The target was a 4'-phosphopantetheinyl transferase family protein from Ferrimonas, possibly one domain of it.

Target sequence: MGLAEFSAPLNTKKLKEQQRDAVKALFGELNSDGELPDTWCHTPSGQPRFLDSDWRISISHTGQFVAVALCLNTAIGVDIQLEKNNKLHQYAEYLKWPKDQLFPRWCLYEATFKATQDITPDLIKKIGEINIPSNSDPFLCLDSWALCWSPVTGVSASLVCGDSLLKPSICTNLKFRPL

Starting binder, a nanobody (VHH) numbered sequentially along its chain: QVQLVESGGGPVEAGGSLRLSCAASGRTDSIYYMAWFRQAPGKEREFLSVLQWADGKASIADSVKGRFTMSRDPAKITVYLQMNGLKPEDTAVYYCAALRSPSPPGLVIFLGEGDWGQGTQVTVSS

Folding the sequences together gives this model.
Amino acid sequence: MGLAEFSAPLNTKKLKEQQRDAVKALFGELNSDGELPDTWCHTPSGQPRFLDSDWRISISHTGQFVAVALCLNTAIGVDIQLEKNNKLHQYAEYLKWPKDQLFPRWCLYEATFKATQDITPDLIKKIGEINIPSNSDPFLCLDSWALCWSPVTGVSASLVCGDSLLKPSICTNLKFRPL
Amino acid sequence: QVQLVESGGGPVEAGGSLRLSCAASGRTDSIYYMAWFRQAPGKEREFLSVLQWADGKASIADSVKGRFTMSRDPAKITVYLQMNGLKPEDTAVYYCAALRSPSPPGLVIFLGEGDWGQGTQVTVSS
């Protein structure tokens, strides 16, 4: 799993283009040994996947940050979120989540959705009941392994592996990688 | 905006079947999910099913699993709710909703956000 920051965008259209370029650059660094496919496509629902490979990929971006997560033979989900997202603050009272856990739980919800493809409405309620470790230790989340951490001040990140047999070493060895 | 028109409601005897339709128009290229809800008099709106538009994958609420199914016709931009083994407890106004966000549908469905139809009445007599 890799994480990168890029220069501030001038506008929304330029931001999306910069995010795509940063994701490609980050993937190129992760694929420096050439063991991964050259590129990915998207499913009909818009999720990244590799054709003809057992590798799984998940991508997230927020503001000037991008994340790419990779796993062999199991589904994976990653989400990163700027903690200044006003939409989530508007929902805080409805969710009744602890305010210091709003963004970690939201990232966990999004990452869990990406890993499991669970479109049921009950998923967000189940995520609200999970005990997220304050020390960034890996934990079980609905039969999946999960990691919640802050890669830099003001950014929340979550990683979920769709197979509960995946070991925490993938989650605990990740380091922030600025561009 | 997406405009939604439900149809196919009406009176039905217990044990009977109905097929509800919901036709979408307007900015239908923005639809990520379609959903069915119902609301009985004096009760809160109840989630029944959600469908991911891109691939037609659907999820059905446990309360109606085995009796109700959700499907789509992408050419007509229409979703259906097939209701079998109807009971008097199924009497309600049935609503269709369109969700215009790629985010997981749970928060948006839970908050009642999205575009909503006017509803169609289903009345199940004993």

Every structure and every verdict on binding below is a prediction, computed from a modelled interface and not measured in a laboratory.

The first mutant combined three mutations: Ser59 to Asn in CDR2, and Pro105 to Glu and Leu111 to Ile in CDR3. In the starting design, Ser59 and Pro105 both packed against the target's Ile119, while Leu111 lay against the target's Tyr91 and Tyr94. The mutant was expected to be a much weaker binder, so the starting design remained the running best. No reliable placement was obtained for the new side chains. One plausible contributor is the charge of Glu105 beside the apolar Ile119, but the three effects cannot be separated.

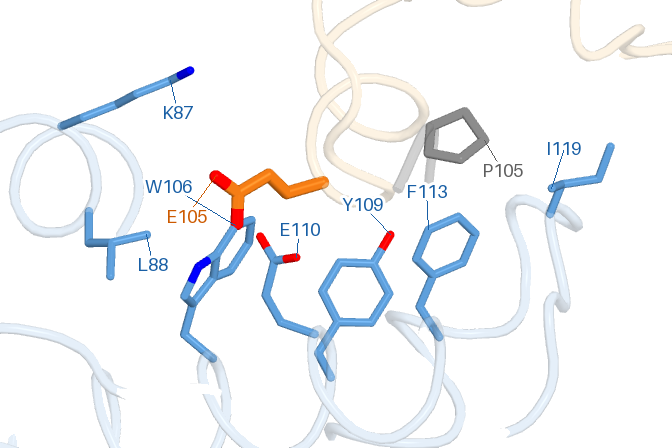
Pro105 to Glu, with the mutant laid onto the earlier design's pose; the old side chain is gray, the new one orange, and target residues Lys87, Leu88, Trp106, Tyr109, Glu110, Phe113 and Ile119 are blue. Here and below, any dashes link polar atoms that lie close in one sampled model; the text counts only contacts that most of the models share.

The next mutant carried Ile109 to Arg in CDR3. Ile109 had made no lasting contact with the target. The modelled interaction got stronger, and the mutant became the running best. Arg109 formed a salt bridge with the target's Glu110, and this pairing of opposite charges probably contributed. The pose also shifted: the binder's Tyr32, Ala61 and Asp62 gained contacts with the target's Ser45, Pro121 and Asp122, while the hydrogen bond from the binder's Lys57 to the target's Gln117 backbone was lost.

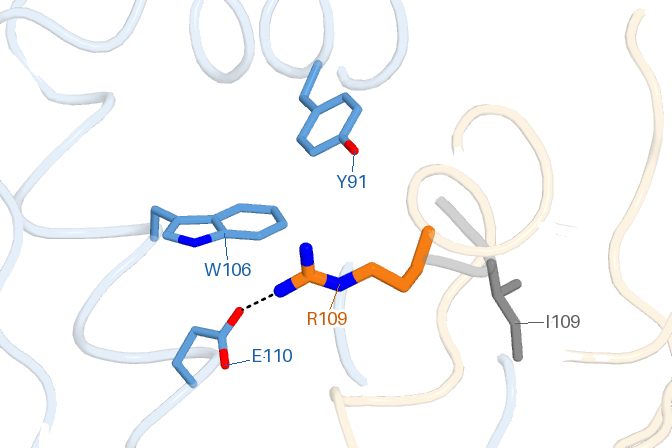
Ile109 to Arg, with the old binder laid onto the new pose, beside target residues Tyr91, Trp106 and Glu110.

Pro104 to Gly, also in CDR3, was then tested alone. Pro104 packed on the target's Tyr109, Glu110 and Phe113, which lie along a helix. The modelled interface was essentially unchanged, and the mutation was not carried forward. Gly104 gave up the side-chain packing but made a backbone hydrogen bond to the target's Glu110; the gain may have offset the loss.

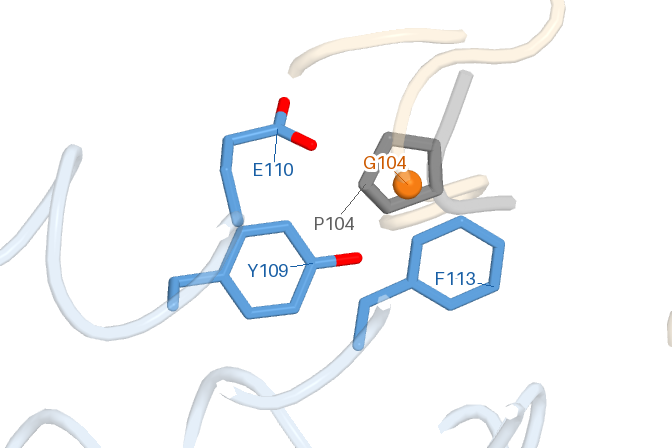
Pro104 to Gly, with target residues Tyr109, Glu110 and Phe113.

Another triple mutant joined Tyr33 to Glu in CDR1 with Pro105 to Asp and Arg109 to Ser in CDR3. Tyr33 only grazed the target's Ser45, Phe113 and Ile119; Pro105 packed on Phe113 and Ile119; Arg109 held the salt bridge with Glu110. The combination was computed to be highly unfavorable, and the running best stood. The new residues could not be placed with confidence. Two acidic side chains were added near an apolar patch and the positive charge facing Glu110 was removed, changes that probably hurt together, though no single one can be blamed.

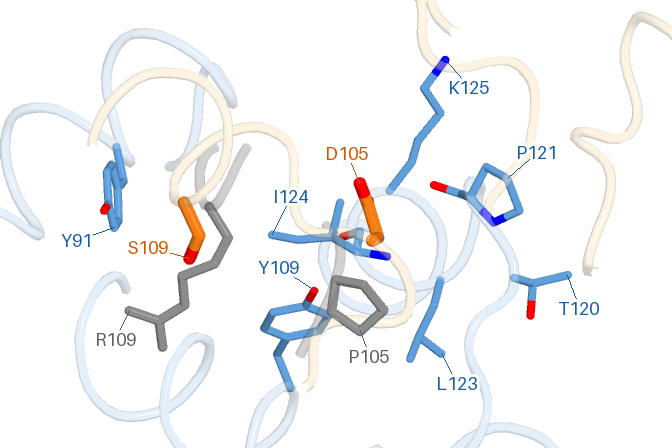
Pro105 to Asp and Arg109 to Ser, with the mutant laid onto the earlier design's pose, near target residues Tyr91, Tyr109, Thr120, Pro121, Leu123, Ile124 and Lys125.

Gly106 to Ser altered a CDR3 position that came only lightly near the target's Tyr109. This mutant was expected to be a stronger binder and became the running best. Ser106 packed on the target's Tyr109 and Ile124, and the binder's Glu113 gained a hydrogen bond to the target's Tyr91. The likely reason is simply that a small side chain supplied contact where glycine had none to offer.

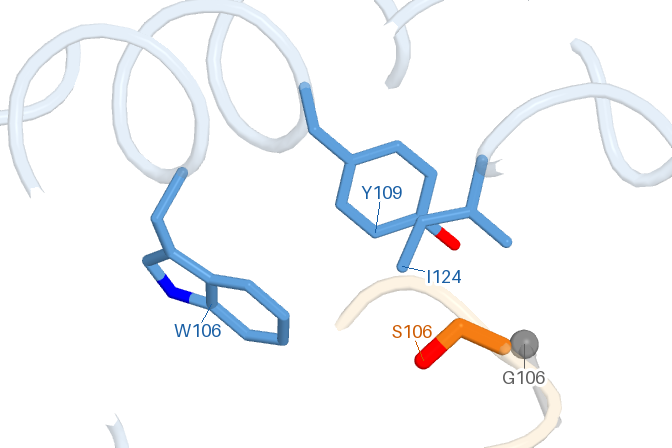
Gly106 to Ser, with target residues Trp106, Tyr109 and Ile124.

In CDR2, Ser59 to Val replaced a small polar residue that packed on the target's Ile119. The modelled interface deteriorated, and the mutation was dropped. Val59 still packed on Ile119 and also reached Thr120, so its own contacts do not explain the result. Nearby, however, the binder's Ala61 lost its packing on the target's Pro121, and Asp62 lost its backbone hydrogen bond to Asp122. The bulkier side chain may have disturbed these neighbors.

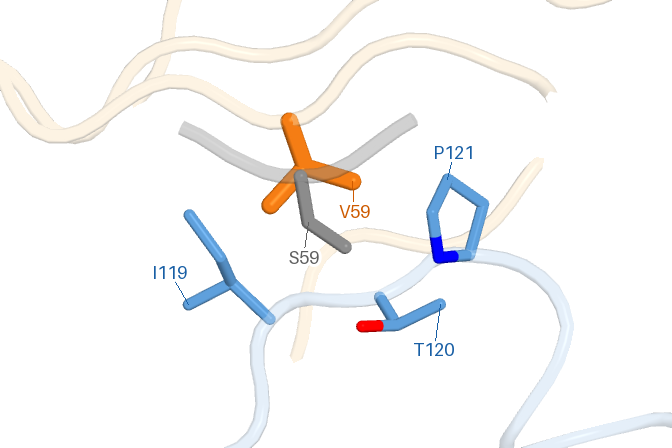
Ser59 to Val, with target residues Ile119, Thr120 and Pro121.

A further mutant paired two glycine mutations, Ser59 to Gly and Pro105 to Gly, with Val108 to Phe in CDR3. Ser59 packed on the target's Ile119, Pro105 on Phe113 and Ile119, and Val108 on Tyr91, Tyr94, Leu95 and Trp106. The modelled interaction got weaker, leaving the running best in place. Both glycines made only marginal contact. Phe108 stayed well packed, exchanging Tyr94 for Ile124. Lost side-chain contact at the two glycine positions may have outweighed the new contacts elsewhere, but the mutations were not tested separately here.

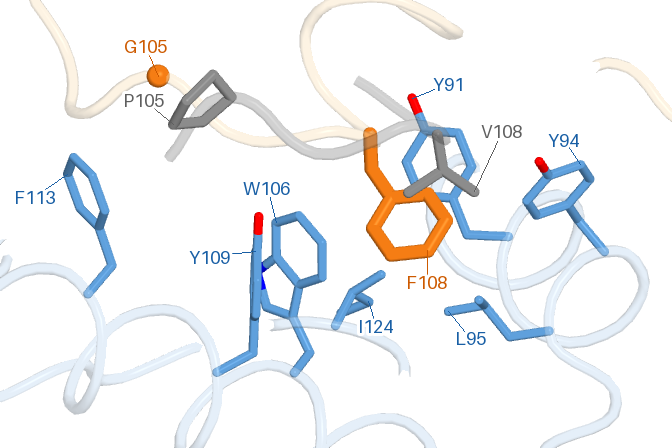
Val108 to Phe and Pro105 to Gly, with target residues Tyr91, Tyr94, Leu95, Trp106, Tyr109, Phe113 and Ile124.

Tyr32 to Trp and Tyr33 to Ile in CDR1 were combined with Ser106 to Thr in CDR3. Tyr32 packed on the target's Ser45, Tyr33 brushed Phe113 and Ile119, and Ser106 packed on Tyr109 and Ile124. The mutant was computed to be far less favorable, so none of the three was kept. Trp32 added packing on Phe113, Thr106 kept both of serine's contacts, and Ile33 made no lasting contact. The binder's Glu113 lost its hydrogen bond to Tyr91. These modest changes do not account for so large a drop.

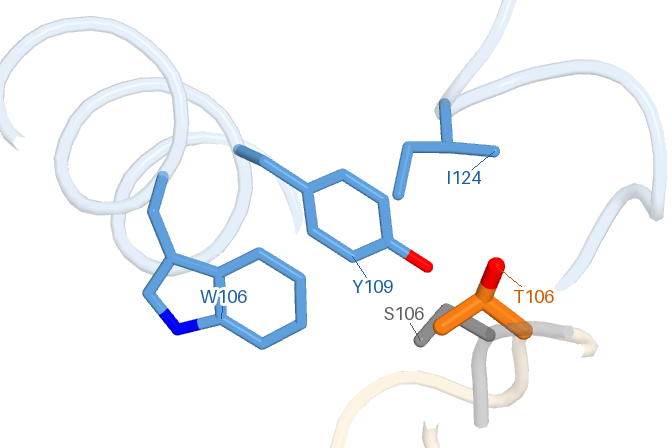
Ser106 to Thr, with target residues Trp106, Tyr109 and Ile124.

Pro104 to Gly was tried again, now in a binder that carried Ser106. As before, Pro104 packed on the target's Tyr109, Glu110 and Phe113. This time the modelled interface improved, and Gly104 entered the running best. The exchange was the same as in the earlier test: packing was lost and a backbone hydrogen bond to Glu110 was gained. The effect therefore appears to depend on the surrounding sequence, but the contacts do not show how.

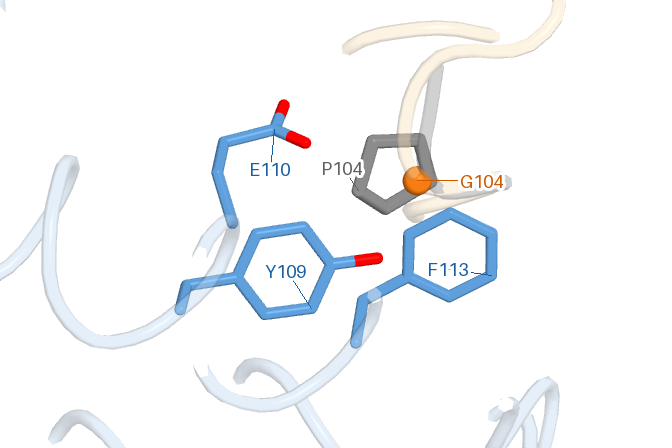
Pro104 to Gly, with target residues Tyr109, Glu110 and Phe113.

The next mutant brought together Tyr33 to Met in CDR1, Gln52 to Arg in CDR2 and Gly112 to Leu in CDR3. Tyr33 had only light contact with the target's Phe113 and Ile119, Gln52 packed on Ser45, and Gly112 skimmed Tyr91. The combination was expected to be a stronger binder and became the running best. Met33 packed on Phe113 and Ile119, and Leu112 on Lys87, Leu88 and Tyr91, whereas Arg52 made only slight contact. Elsewhere, the binder's Glu44 formed a salt bridge with the target's Lys96, and Pro105 gained a backbone hydrogen bond to Tyr109. Added apolar contact from Met33 and Leu112 is a reasonable explanation, but the contributions were not isolated.

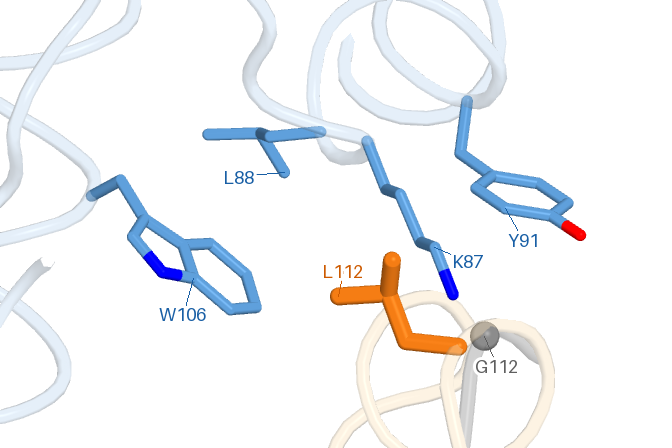
Gly112 to Leu, with the old binder laid onto the new pose, beside target residues Lys87, Leu88, Tyr91 and Trp106.

Pro105 to Phe was examined alone. Pro105 now packed on the target's Phe113 and Ile119 and made a backbone hydrogen bond to Tyr109. The modelled interaction became much weaker, and proline was retained. Phe105 kept the backbone bond but packed on Pro121 instead of Phe113 and Ile119. The larger ring probably did not suit the space proline had occupied.

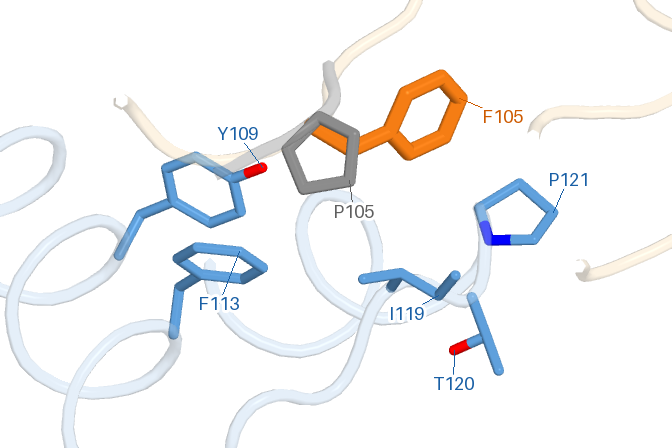
Pro105 to Phe, with target residues Tyr109, Phe113, Ile119, Thr120 and Pro121.

Three loops were altered together by Tyr32 to Arg, Arg52 to Gly and Arg109 to Trp. Tyr32 packed on the target's Ser45 and Gly46, Arg52 touched its surroundings lightly, and Arg109 combined packing on Trp106 with the salt bridge to Glu110. A much weaker binder was predicted, and the running best did not change. Arg32 hydrogen-bonded to the backbone of Pro44, and Trp109 packed on Trp106 and hydrogen-bonded to Glu110. Loss of the charge pair at position 109 may have contributed, though the other two mutations confound the comparison.

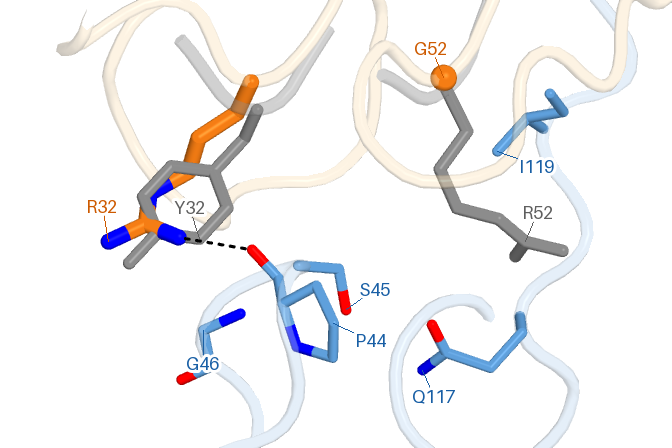
Tyr32 to Arg and Arg52 to Gly, with target residues Pro44, Ser45, Gly46, Gln117 and Ile119.

Leu107 to Thr changed a CDR3 residue that packed on the target's Tyr94. The modelled interface deteriorated sharply, and leucine was kept. Thr107 made no steady contact with the target, and the salt bridge between the binder's Glu44 and the target's Lys96 also disappeared. A shorter, more polar side chain was probably a poor substitute for leucine against the aromatic Tyr94.

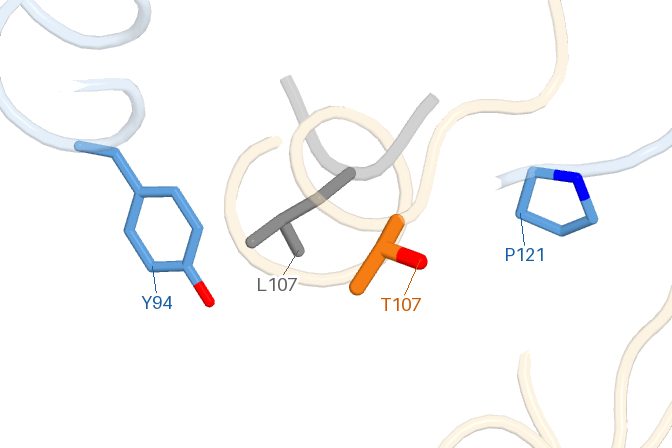
Leu107 to Thr, with target residues Tyr94 and Pro121.

Pro105 to Gly, seen earlier only in combination, was next made alone. Pro105 still packed on the target's Phe113 and Ile119 and bonded through its backbone to Tyr109. The mutant was computed to be much less favorable and was set aside. Gly105 made only faint contacts. Although the binder's Gly104 and Ser106 each gained a hydrogen bond to Tyr109, these evidently did not compensate in the model, probably because glycine has no side chain to fill proline's place.

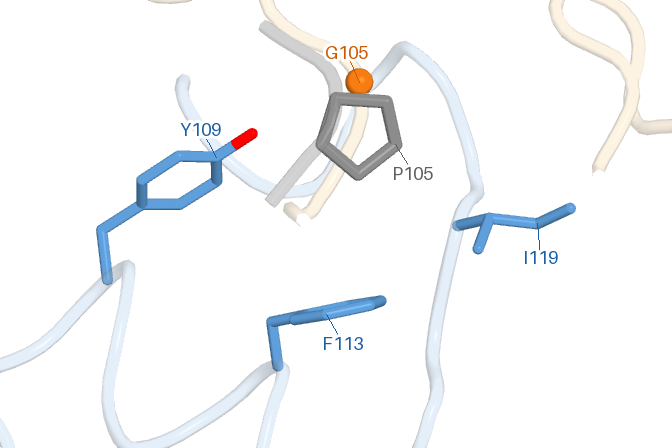
Pro105 to Gly, with target residues Tyr109, Phe113 and Ile119.

Leu111 to Ile, part of the opening triple mutant, was likewise tested singly. Leu111 packed on the target's Tyr91 and Tyr94 and made a backbone hydrogen bond to Tyr91. Binding was predicted to be far weaker, so Leu111 stayed. Ile111 held no lasting contact with the target. The two side chains are equally apolar, so the difference in shape probably mattered more than hydrophobicity.

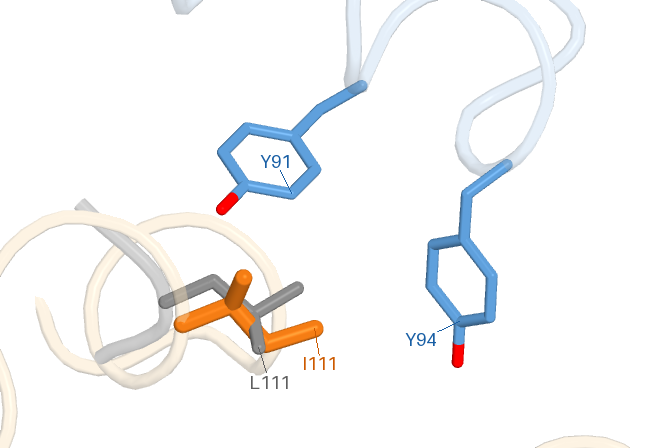
Leu111 to Ile, with target residues Tyr91 and Tyr94.

Ser103 to Thr, Pro105 to Trp and Arg109 to Lys were then introduced together in CDR3. Ser103 only skirted the target's Glu110 and Phe113; Pro105 and Arg109 had the contacts already described. The modelled interaction got much weaker, and the mutant was rejected. Lys109 preserved the salt bridge to Glu110, and Thr103 touched the same residues as serine. Trp105 packed on Ile119 and Pro121 but no longer on Phe113, so its bulk is a plausible, though not isolated, cause.

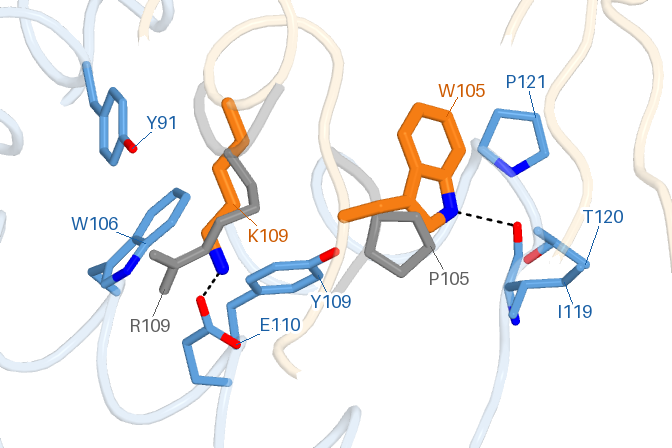
Pro105 to Trp and Arg109 to Lys, with target residues Tyr91, Trp106, Tyr109, Glu110, Ile119, Thr120 and Pro121.

Arg109 to Leu tested that position alone. Arg109 packed on the target's Trp106 and formed the salt bridge with Glu110. The mutant was expected to be a weaker binder, and arginine was retained. Leu109 still packed on Trp106 but, being uncharged, could not pair with Glu110, which is the likeliest reason for the loss.

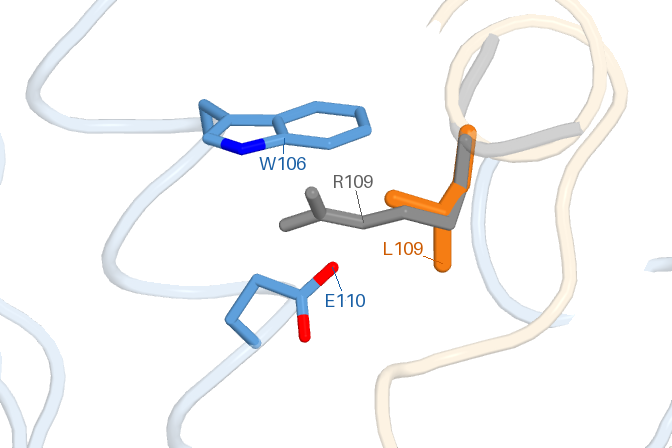
Arg109 to Leu, with target residues Trp106 and Glu110.

Arg52 to Lys exchanged one positively charged CDR2 residue for another. Arg52 made only light contact with the target's Ser45, Gln117 and Ile119. The modelled interface was about as good as before, and arginine was kept. Lys52 packed on Ile119; with the charge conserved and the original contacts slight, a small effect is unsurprising.

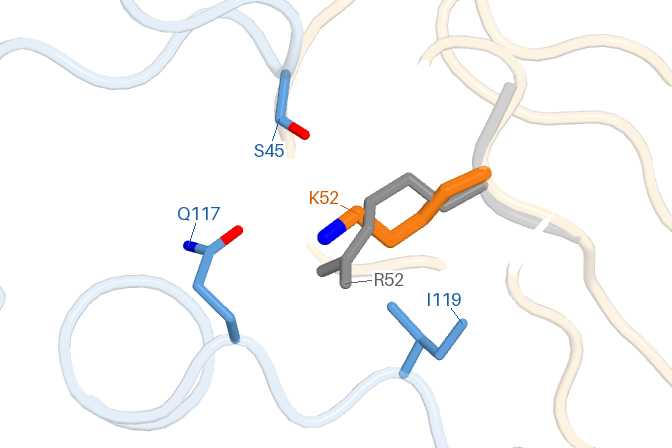
Arg52 to Lys, with target residues Ser45, Gln117 and Ile119.

The overall best was therefore the design containing Tyr33 to Met, Gln52 to Arg, Pro104 to Gly, Gly106 to Ser, Ile109 to Arg and Gly112 to Leu. It was expected to be a far stronger binder than the starting design.

Best design: QVQLVESGGGPVEAGGSLRLSCAASGRTDSIYMMAWFRQAPGKEREFLSVLRWADGKASIADSVKGRFTMSRDPAKITVYLQMNGLKPEDTAVYYCAALRSPSGPSLVRFLLEGDWGQGTQVTVSS

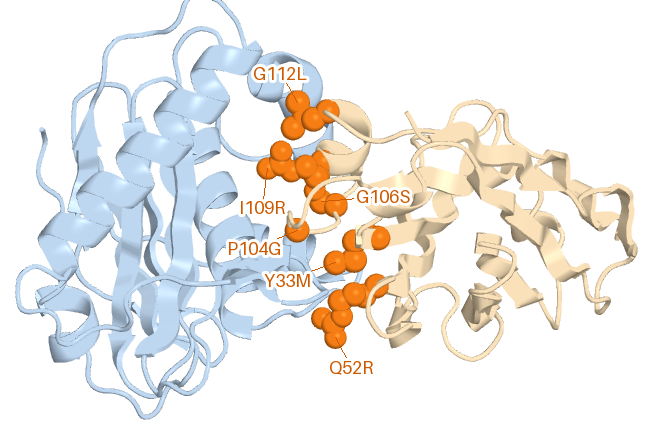
The whole final complex, with the target in pale blue, the binder in pale orange, and the side chains that differ from the start shown as orange spheres.

Taken together, the predictions favored a binder whose CDR3 carried most of the interface along the target's helices. Position 109 favored a positive charge facing Glu110: arginine helped and leucine alone weakened the interaction, while lysine kept the salt bridge but was never tested alone. Positions 107 and 111 favored leucine against Tyr94 and Tyr91; threonine at 107 and isoleucine at 111 were each strongly unfavorable.

Position 105 favored proline, packed between Phe113 and Ile119. Glycine and phenylalanine each failed alone, and aspartate, glutamate and tryptophan appeared only in failing combinations, so both bulk and acidic charge there are best avoided. Serine at 106 was favorable, and glycine at 104 helped once that serine was present, having been neutral without it.

Outside CDR3, serine at 59 was preferred to valine beside Ile119. Methionine at 33 and leucine at 112 offered apolar contact with Phe113 and Ile119, and with Leu88 and Tyr91, respectively, but they were accepted together with Arg52, so their separate value remains unknown. At 52, lysine served about as well as arginine. Tyr32 packed on Ser45 and Gly46, and its replacements by tryptophan and arginine occurred only in losing combinations, which makes keeping it the cautious choice.